# Side-chain substitutions in a helical minibinder against a bacterial inclusion body protein

The starting design is a 72-residue minibinder with three helices, and its target is a bacterial inclusion body protein.

Target sequence: MMSKTINVHVTIDTIALAKAYSNPSKDFNNPTGIGHNFSYMIATSNTISGSGTGDLNFSAQVGDTVRFFGNSASNNFEDAILLYGIDRFGGVEVFSPFMSLTFTKNGVSPSNQNVLPAHIGSQQFWFYQSSVIIAGTENYKVVFAFYKRDENGNPILFGYFQWDPTITVTG

Starting design: MTRVERFRKTVETIKSIEELERILAALQQAKRMMEESARQQGLENIEETIVNLKEIDQMIEIVKEVLARLRQ

Computed backbone of the complex, before any changes:
Amino acid sequence: MMSKTINVHVTIDTIALAKAYSNPSKDFNNPTGIGHNFSYMIATSNTISGSGTGDLNFSAQVGDTVRFFGNSASNNFEDAILLYGIDRFGGVEVFSPFMSLTFTKNGVSPSNQNVLPAHIGSQQFWFYQSSVIIAGTENYKVVFAFYKRDENGNPILFGYFQWDPTITVTG
Amino acid sequence: MTRVERFRKTVETIKSIEELERILAALQQAKRMMEESARQQGLENIEETIVNLKEIDQMIEIVKEVLARLRQ
């Protein structure tokens, strides 16, 4: 049986989050814990439940690869977020150690004319990657930095945040 | 308790040889993928890579130990 890759995309509603948490932690070792209603998670075709919520449950098998990608609702164009941890705090050690990876490959962007035909050119992509190594339930934290733009458009750290979804692997 | 210590406790409760064989194969695949990715990106010598590969190796040895005991 071939293993599959499950891509988990995390979108953060930074406007709502900043309204709810006006003075977040500036210590990356002690991120501010938040409610699950500020994050929206999807997986490709592997969702069991919770698609588009902070509590995504996706199907996986031992041997599968999992990747985590994170962006703000503006795709980091305005507020920006940066995932910097996928950290177990309870349950079974479902994930092997995560590795942050950066790849350069041809991406797709609009042409100058009418969006199409697409421009195909070199882009950087990065994500966290791990493997599913054991069946069970893991409680994990998704940990991220949140940057707002100053009057000159430069990203300035607003704070560090985390919330705690769960994964269950049945086999 | 460390990741490796937690992993040992979980694996020692598993009595199915087939399940342990799947875990072993997944760990060996995770190791190969991490080594290949690190090599492709020039990250073999960063601490994150070294620590993670060491932990995976320790997990592999634990599963082999438990398999050996069950197969006696």

All structures and outcomes here come from computational prediction, not from experiments.

Helix 2 runs across the target's strands, with binder Met33 against target Thr65, Met34 against Met99, and Ser37 and Gln41 against Leu101. Binder Phe7, Ile14, Ile23, Ala26 and Leu27 gather around the target's hydrophobic loop residues Ile133 and Ile134. From helix 1, Arg3 and Arg6 form salt bridges with target Glu93, while Asn52 and Ile56 of helix 3 rest on target Pro97. Each candidate is compared with the working design, the best one up to that point.

## Ile23 to Thr

The model says Ile23 to Thr strengthens the interface. In helix 2, isoleucine touches target Ile134, whereas threonine lies against target Ile133 and hydrogen-bonds to its backbone. Threonine keeps a branched shape while adding a hydroxyl, which probably suits a loop offering both a greasy side chain and a backbone partner. This candidate becomes the working design.

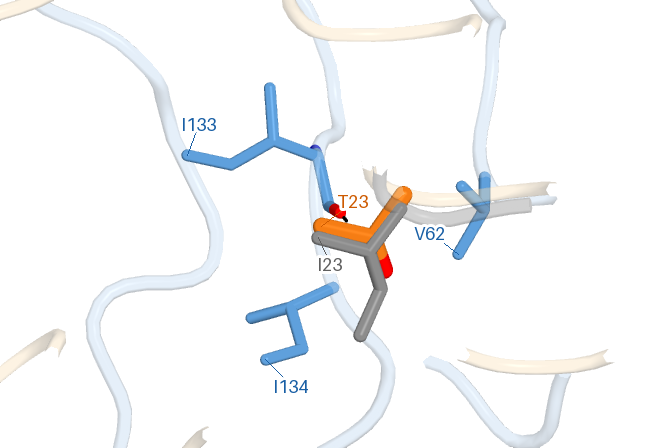
Ile23 to Thr near target Val62, Ile133 and Ile134, with the old side chain in gray, the new one in orange and target residues in blue. Here and below, any dashes link polar atoms that lie close in one sampled model; the text goes by what most predictions agree on, which may be fewer bonds.

## Ala26 to Ser

The predicted effect of Ala26 to Ser is much weaker binding. Alanine, in helix 2, sits against target Ile133, while serine meets target Gly63 and hydrogen-bonds to Thr65 and Ser131. The binder shifts, and its Arg3 loses the salt bridge to target Glu93. The new hydrogen bonds apparently do not repay that rearrangement, so alanine stays.

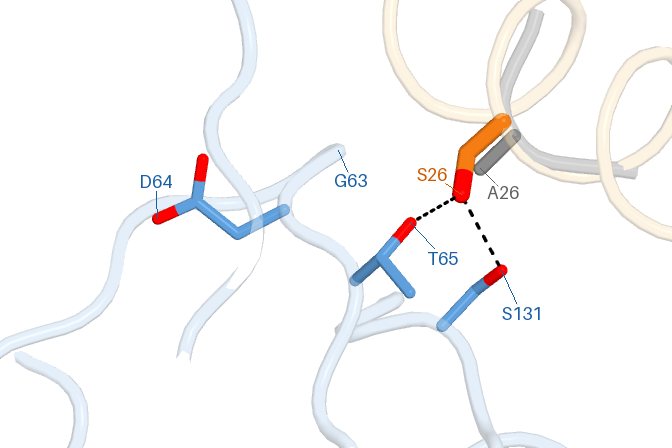
Ala26 to Ser near target Gly63, Thr65 and Ser131, with the old binder laid onto the new pose.

## Gln41 to Arg

Consider Gln41 to Arg: predicted affinity drops sharply. Glutamine, late in helix 2, contacts target Leu101 and Thr102 and hydrogen-bonds to the Thr102 backbone. Arginine bonds to the target Ser100 backbone instead and leaves Leu101. A neutral amide, able to both donate and accept hydrogen bonds, seems the better match for this strand and is retained.

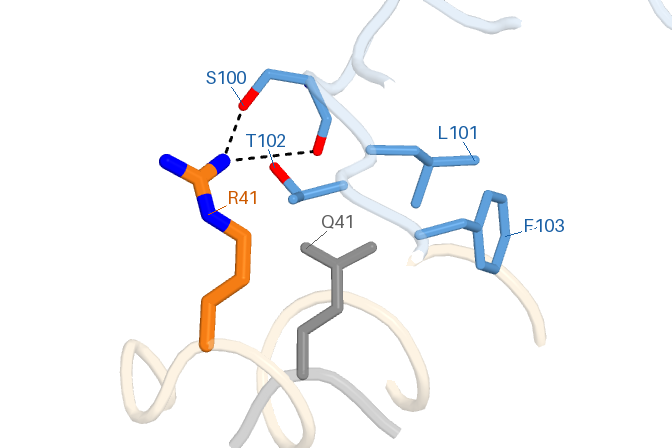
Gln41 to Arg beside target Ser100, Leu101 and Thr102.

## Met34 to Arg

According to the model, Met34 to Arg greatly weakens the interface. Methionine, midway along helix 2, lies against target Met99. Arginine also reaches target Leu101, but the binder moves, and its Ile14 and Ala26 lose target Ile134 and Ile133, respectively. A charge is plausibly unwelcome on this hydrophobic patch, and the candidate is dropped.

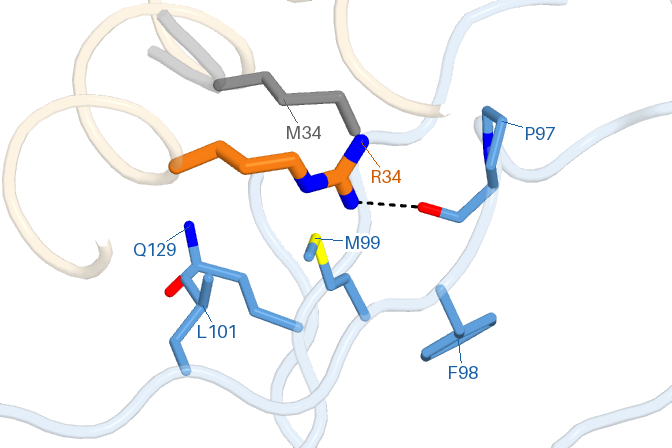
Met34 to Arg near target Pro97, Met99 and Leu101.

## Met34 to Lys and Glu47 to Lys

Met34 to Lys with Glu47 to Lys is expected to make binding much weaker. Lysine at 34 keeps target Met99, adds Leu101 and hydrogen-bonds to the Ser100 backbone, but the binder repositions. Position 47, in helix 3, has no stable target contact either way. That makes position 34 the likelier cause, though the pair cannot be separated. Neither is kept.

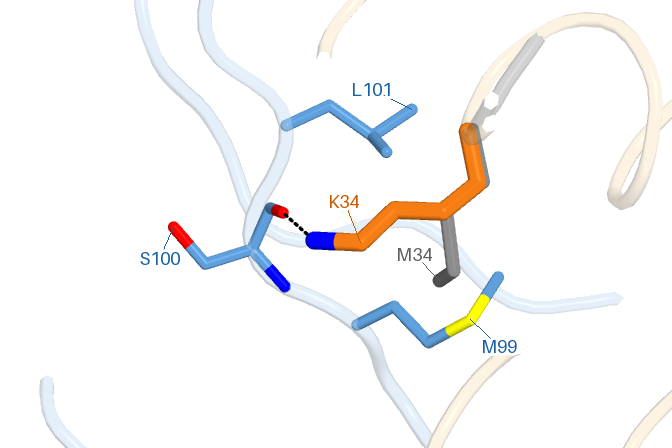
Met34 to Lys near target Met99, Ser100 and Leu101, with the old binder laid onto the new pose.

## Arg6 to Val

Take Arg6 to Val: computed affinity is about the same. Arginine in helix 1 forms a salt bridge with target Glu93 but also sits near the like charge of target Arg88. Valine touches both without any charge, so losing an attraction and a repulsion may roughly cancel. The working design keeps arginine.

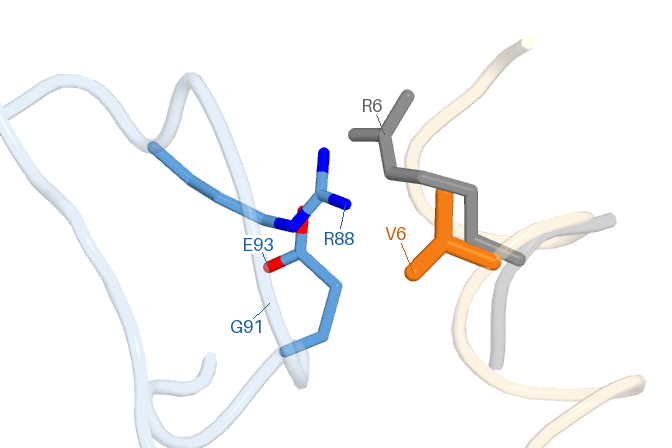
Arg6 to Val near target Arg88 and Glu93.

## Leu43 to Gln and Asn52 to Ile

The model says Leu43 to Gln with Asn52 to Ile weakens the interface considerably. Leucine, in a binder loop, only grazes target Met99, and glutamine finds no lasting contact. In helix 3, asparagine touches target Pro97 and hydrogen-bonds to the Phe98 backbone. Isoleucine's side chain cannot make that bond and meets target Met99 instead. Either substitution could be responsible, and both are discarded.

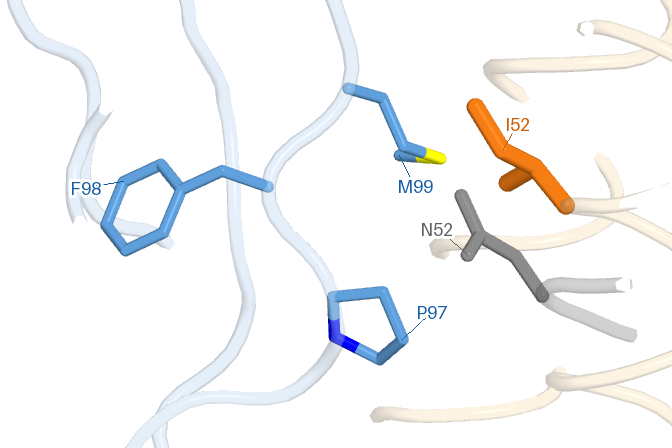
Asn52 to Ile near target Pro97, Phe98 and Met99.

## Met34 to Ile

The expected effect of Met34 to Ile is far weaker binding. Isoleucine keeps target Met99 and adds Leu101, but the binder slides, taking its Met33 off target Thr65 and its Ala26 off target Ile133. Hydrophobicity alone is evidently not enough here, and branching close to the backbone may be the wrong shape. Methionine stays.

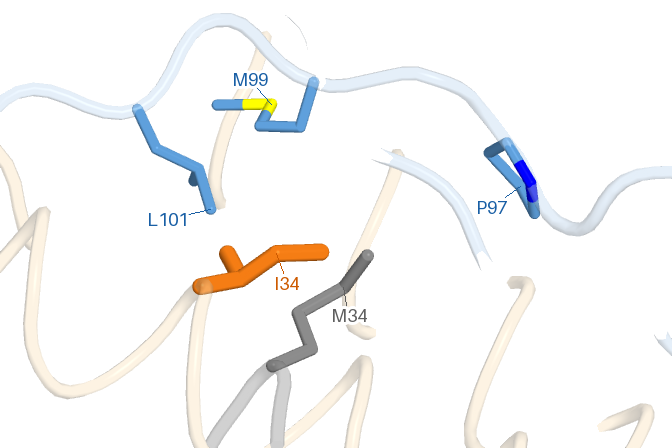
Met34 to Ile near target Pro97, Met99 and Leu101.

## Met33 to Glu and Met34 to Lys

Consider Met33 to Glu with Met34 to Lys: predicted affinity is greatly lowered. These helix 2 methionines normally cover target Thr65 and Met99. The candidate cannot be placed reliably on the target, so its contacts are unknown. Burying charges in the middle of the interface is a plausible problem, and neither substitution is carried forward.

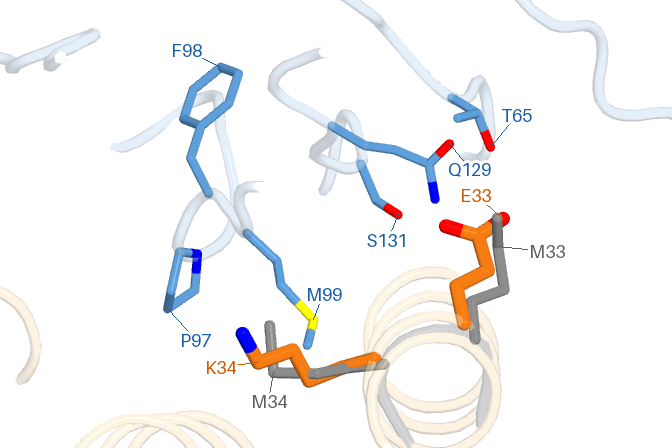
Met33 to Glu and Met34 to Lys near target Thr65 and Met99, with the candidate laid onto the earlier design's pose.

## Thr23 to Ile and Gln29 to Arg

In the model, Thr23 to Ile with Gln29 to Arg leaves the interface much weaker. Isoleucine touches target Val62 and Ile133 but gives up the bond to the Ile133 backbone. Further along helix 2, arginine trades glutamine's hydrogen bond to the target Gly63 backbone for one to target Ser3. The first candidate already favors threonine over isoleucine, while arginine's share of the loss is unknown. Both are set aside.

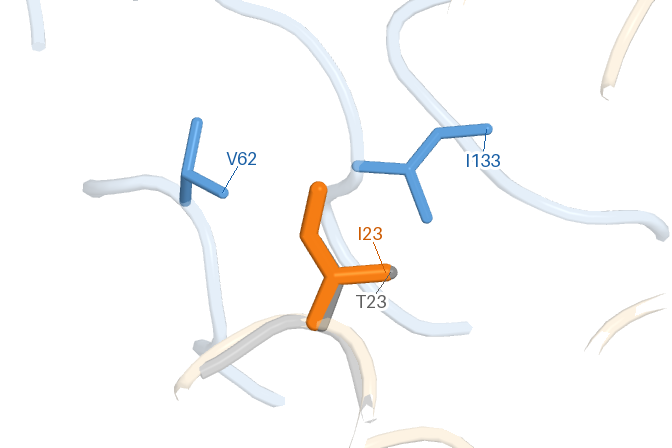
Thr23 to Ile near target Val62 and Ile133, with the old binder laid onto the new pose.

## Arg3 to Tyr

Arg3 to Tyr is predicted to weaken binding greatly. Arginine in helix 1 touches target Pro97 and forms a salt bridge with Glu93. Tyrosine keeps Pro97 and hydrogen-bonds to target Arg88 and the Phe95 backbone, but the bridge disappears and the binder settles differently. Charge pairing seems to matter more here than at position 6, and arginine remains.

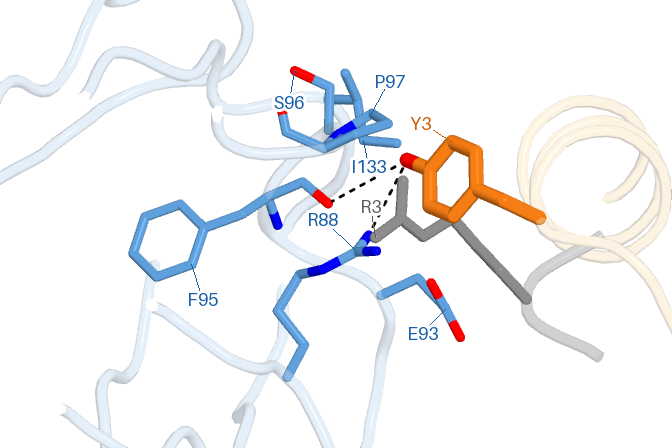
Arg3 to Tyr near target Arg88, Glu93, Phe95 and Pro97.

## Ile56 to Thr

Take Ile56 to Thr: modelled affinity falls steeply. Isoleucine in helix 3 rests on target Pro97, which the smaller, more polar threonine only brushes. Binder Ile14 also loses target Ile134. The proline ring probably needs a nonpolar partner with enough reach, so isoleucine is kept.

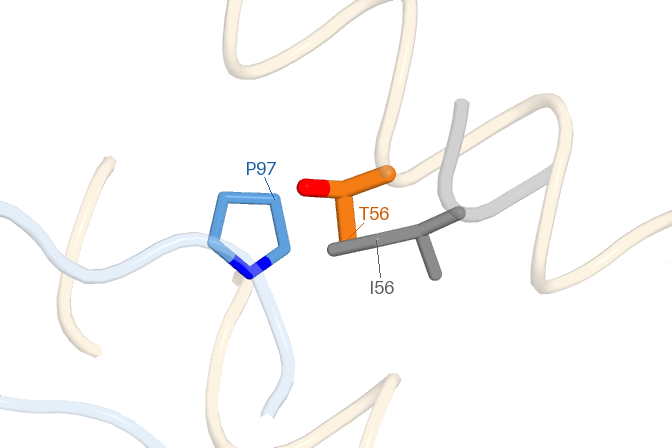
Ile56 to Thr beside target Pro97.

## Met34 to Tyr and Ser37 to Gly

The model says Met34 to Tyr with Ser37 to Gly strengthens the interface. Tyrosine spans target Pro97 and Met99, where methionine reaches only Met99. A turn along helix 2, serine's contact with target Leu101 gives way to glycine's faint contact with Met99 and Leu101. Binder Gln41 gains a hydrogen bond to the target Ser100 backbone, while binder Asn52 loses its bond to target Phe98.

The ring may cover the hydrophobic patch better, and glycine may let the helix sit closer, but neither substitution is tested alone. Both enter the working design.

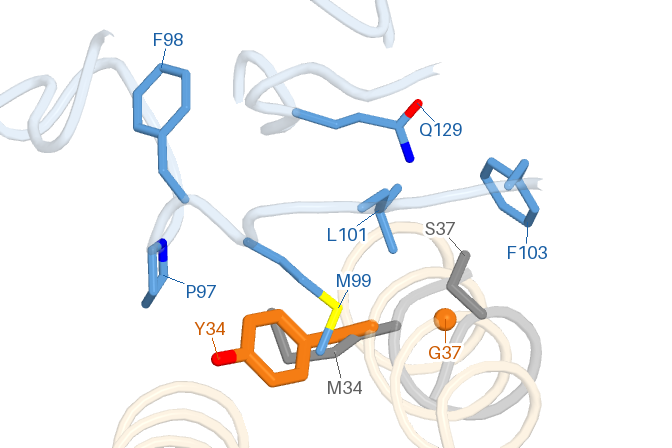
Met34 to Tyr and Ser37 to Gly near target Pro97, Met99 and Leu101.

## Tyr34 to Lys and Ile56 to Val

The predicted effect of Tyr34 to Lys with Ile56 to Val is much weaker binding. Lysine keeps target Met99 but replaces the ring's packing against Pro97 with a hydrogen bond to its backbone. Valine still touches target Pro97, with a shorter side chain. Both may thin the nonpolar cover over that proline, and neither is adopted.

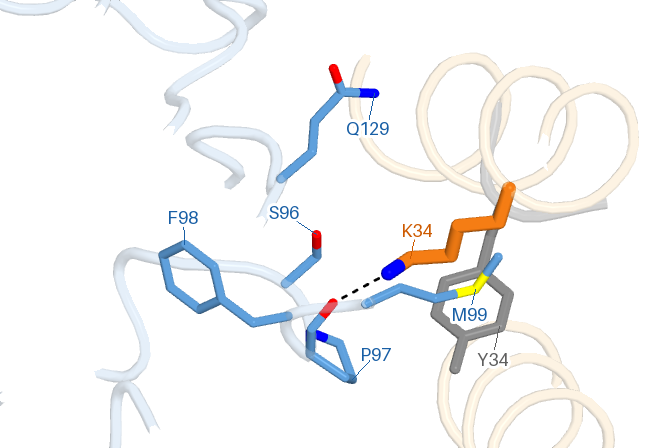
Tyr34 to Lys near target Pro97, Phe98 and Met99.

## Glu19 to Trp and Ala30 to Asp

Consider Glu19 to Trp with Ala30 to Asp: predicted affinity is far lower. In helix 2, glutamate only skims target Ala135 and Gly171, and alanine skims target Ser96 and Ser131. No dependable binding arrangement emerges for the candidate, so contacts cannot explain the result. Added bulk at 19 or an enclosed charge at 30 could be at fault, and both are dropped.

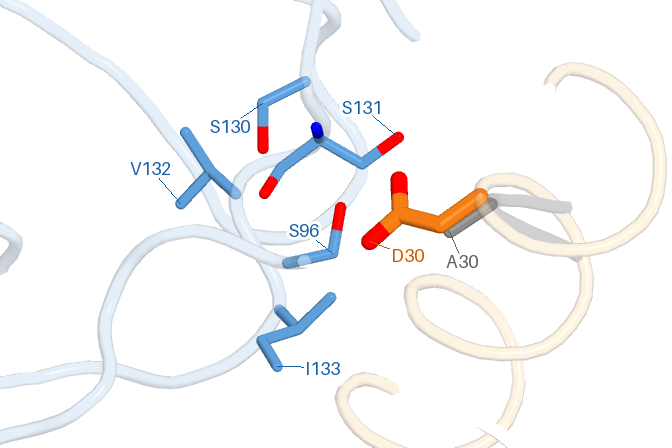
Ala30 to Asp near target Ser96, Ser131 and Ile133, with the candidate laid onto the earlier design's pose.

## Ala26 to Leu

The model has Ala26 to Leu weakening the interface substantially. Leucine keeps target Ile133 and adds Val62 and Gly63, but binder Gln29 loses its bond to the target Gly63 backbone and binder Met33 leaves target Thr65. Together with the serine result, this suggests a tight site suited to a small nonpolar side chain. Alanine stays.

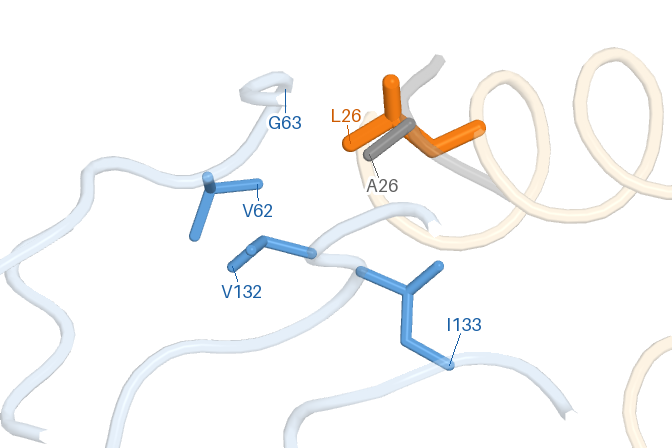
Ala26 to Leu near target Val62, Gly63 and Ile133.

## Leu27 to Phe

Leu27 to Phe is expected to make binding much weaker. Leucine in helix 2 lies against target Ile133, and phenylalanine reaches Ser131 as well. The binder changes position, with its Phe7 leaving target Ile134 and its Arg6 leaving target Arg88. The ring is probably too bulky for this spot, so leucine is retained.

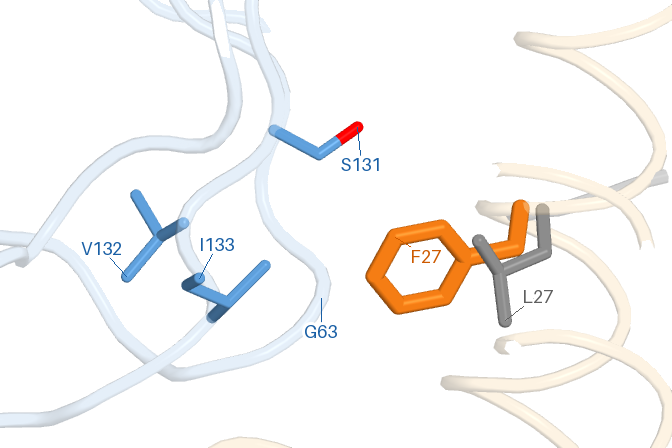
Leu27 to Phe near target Ser131 and Ile133, with the old binder laid onto the new pose.

## The final design and what the target wants

The best design overall carries Ile23 to Thr, Met34 to Tyr and Ser37 to Gly. It is predicted to bind far better than the start, and its interface is modelled with confidence.

Final design: MTRVERFRKTVETIKSIEELERTLAALQQAKRMYEEGARQQGLENIEETIVNLKEIDQMIEIVKEVLARLRQ

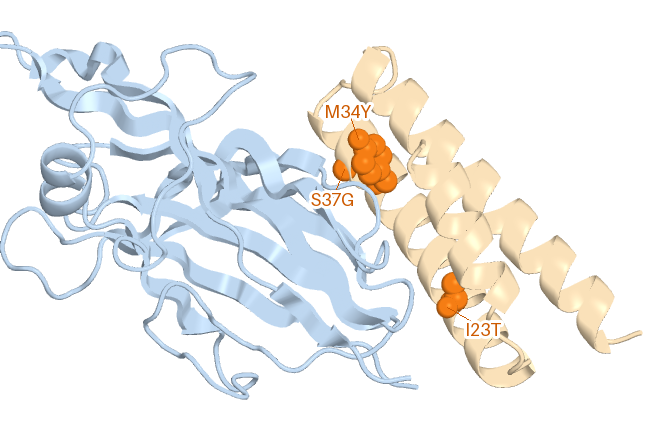
The final complex, with the target in pale blue, the binder in pale orange and side chains that differ from the start as orange spheres.

Around target Ile133 and Ile134, the predictions favor closely fitted packing, with small Ala26 and aliphatic Leu27 alongside binder Phe7 and Ile14, and Thr23 supplying a hydrogen bond to the target backbone. Over target Pro97 and Met99, they favor broad, uncharged cover from binder Tyr34, paired with Gly37, and from hydrophobic Ile56. Binder Gln41 offers a neutral amide to the target's strand backbone, and Arg3 offers a positive charge to target Glu93. Binder position 6 accepts valine about as well as arginine.

The predictions argue against extra bulk at binder positions 26 and 27, a hydroxyl at 26 or 56, and arginine at 41. At position 34, isoleucine and every candidate carrying a positive charge fare poorly. New contacts at a substituted residue are a poor guide with this target, because they often come with a displaced binder and lost contacts elsewhere.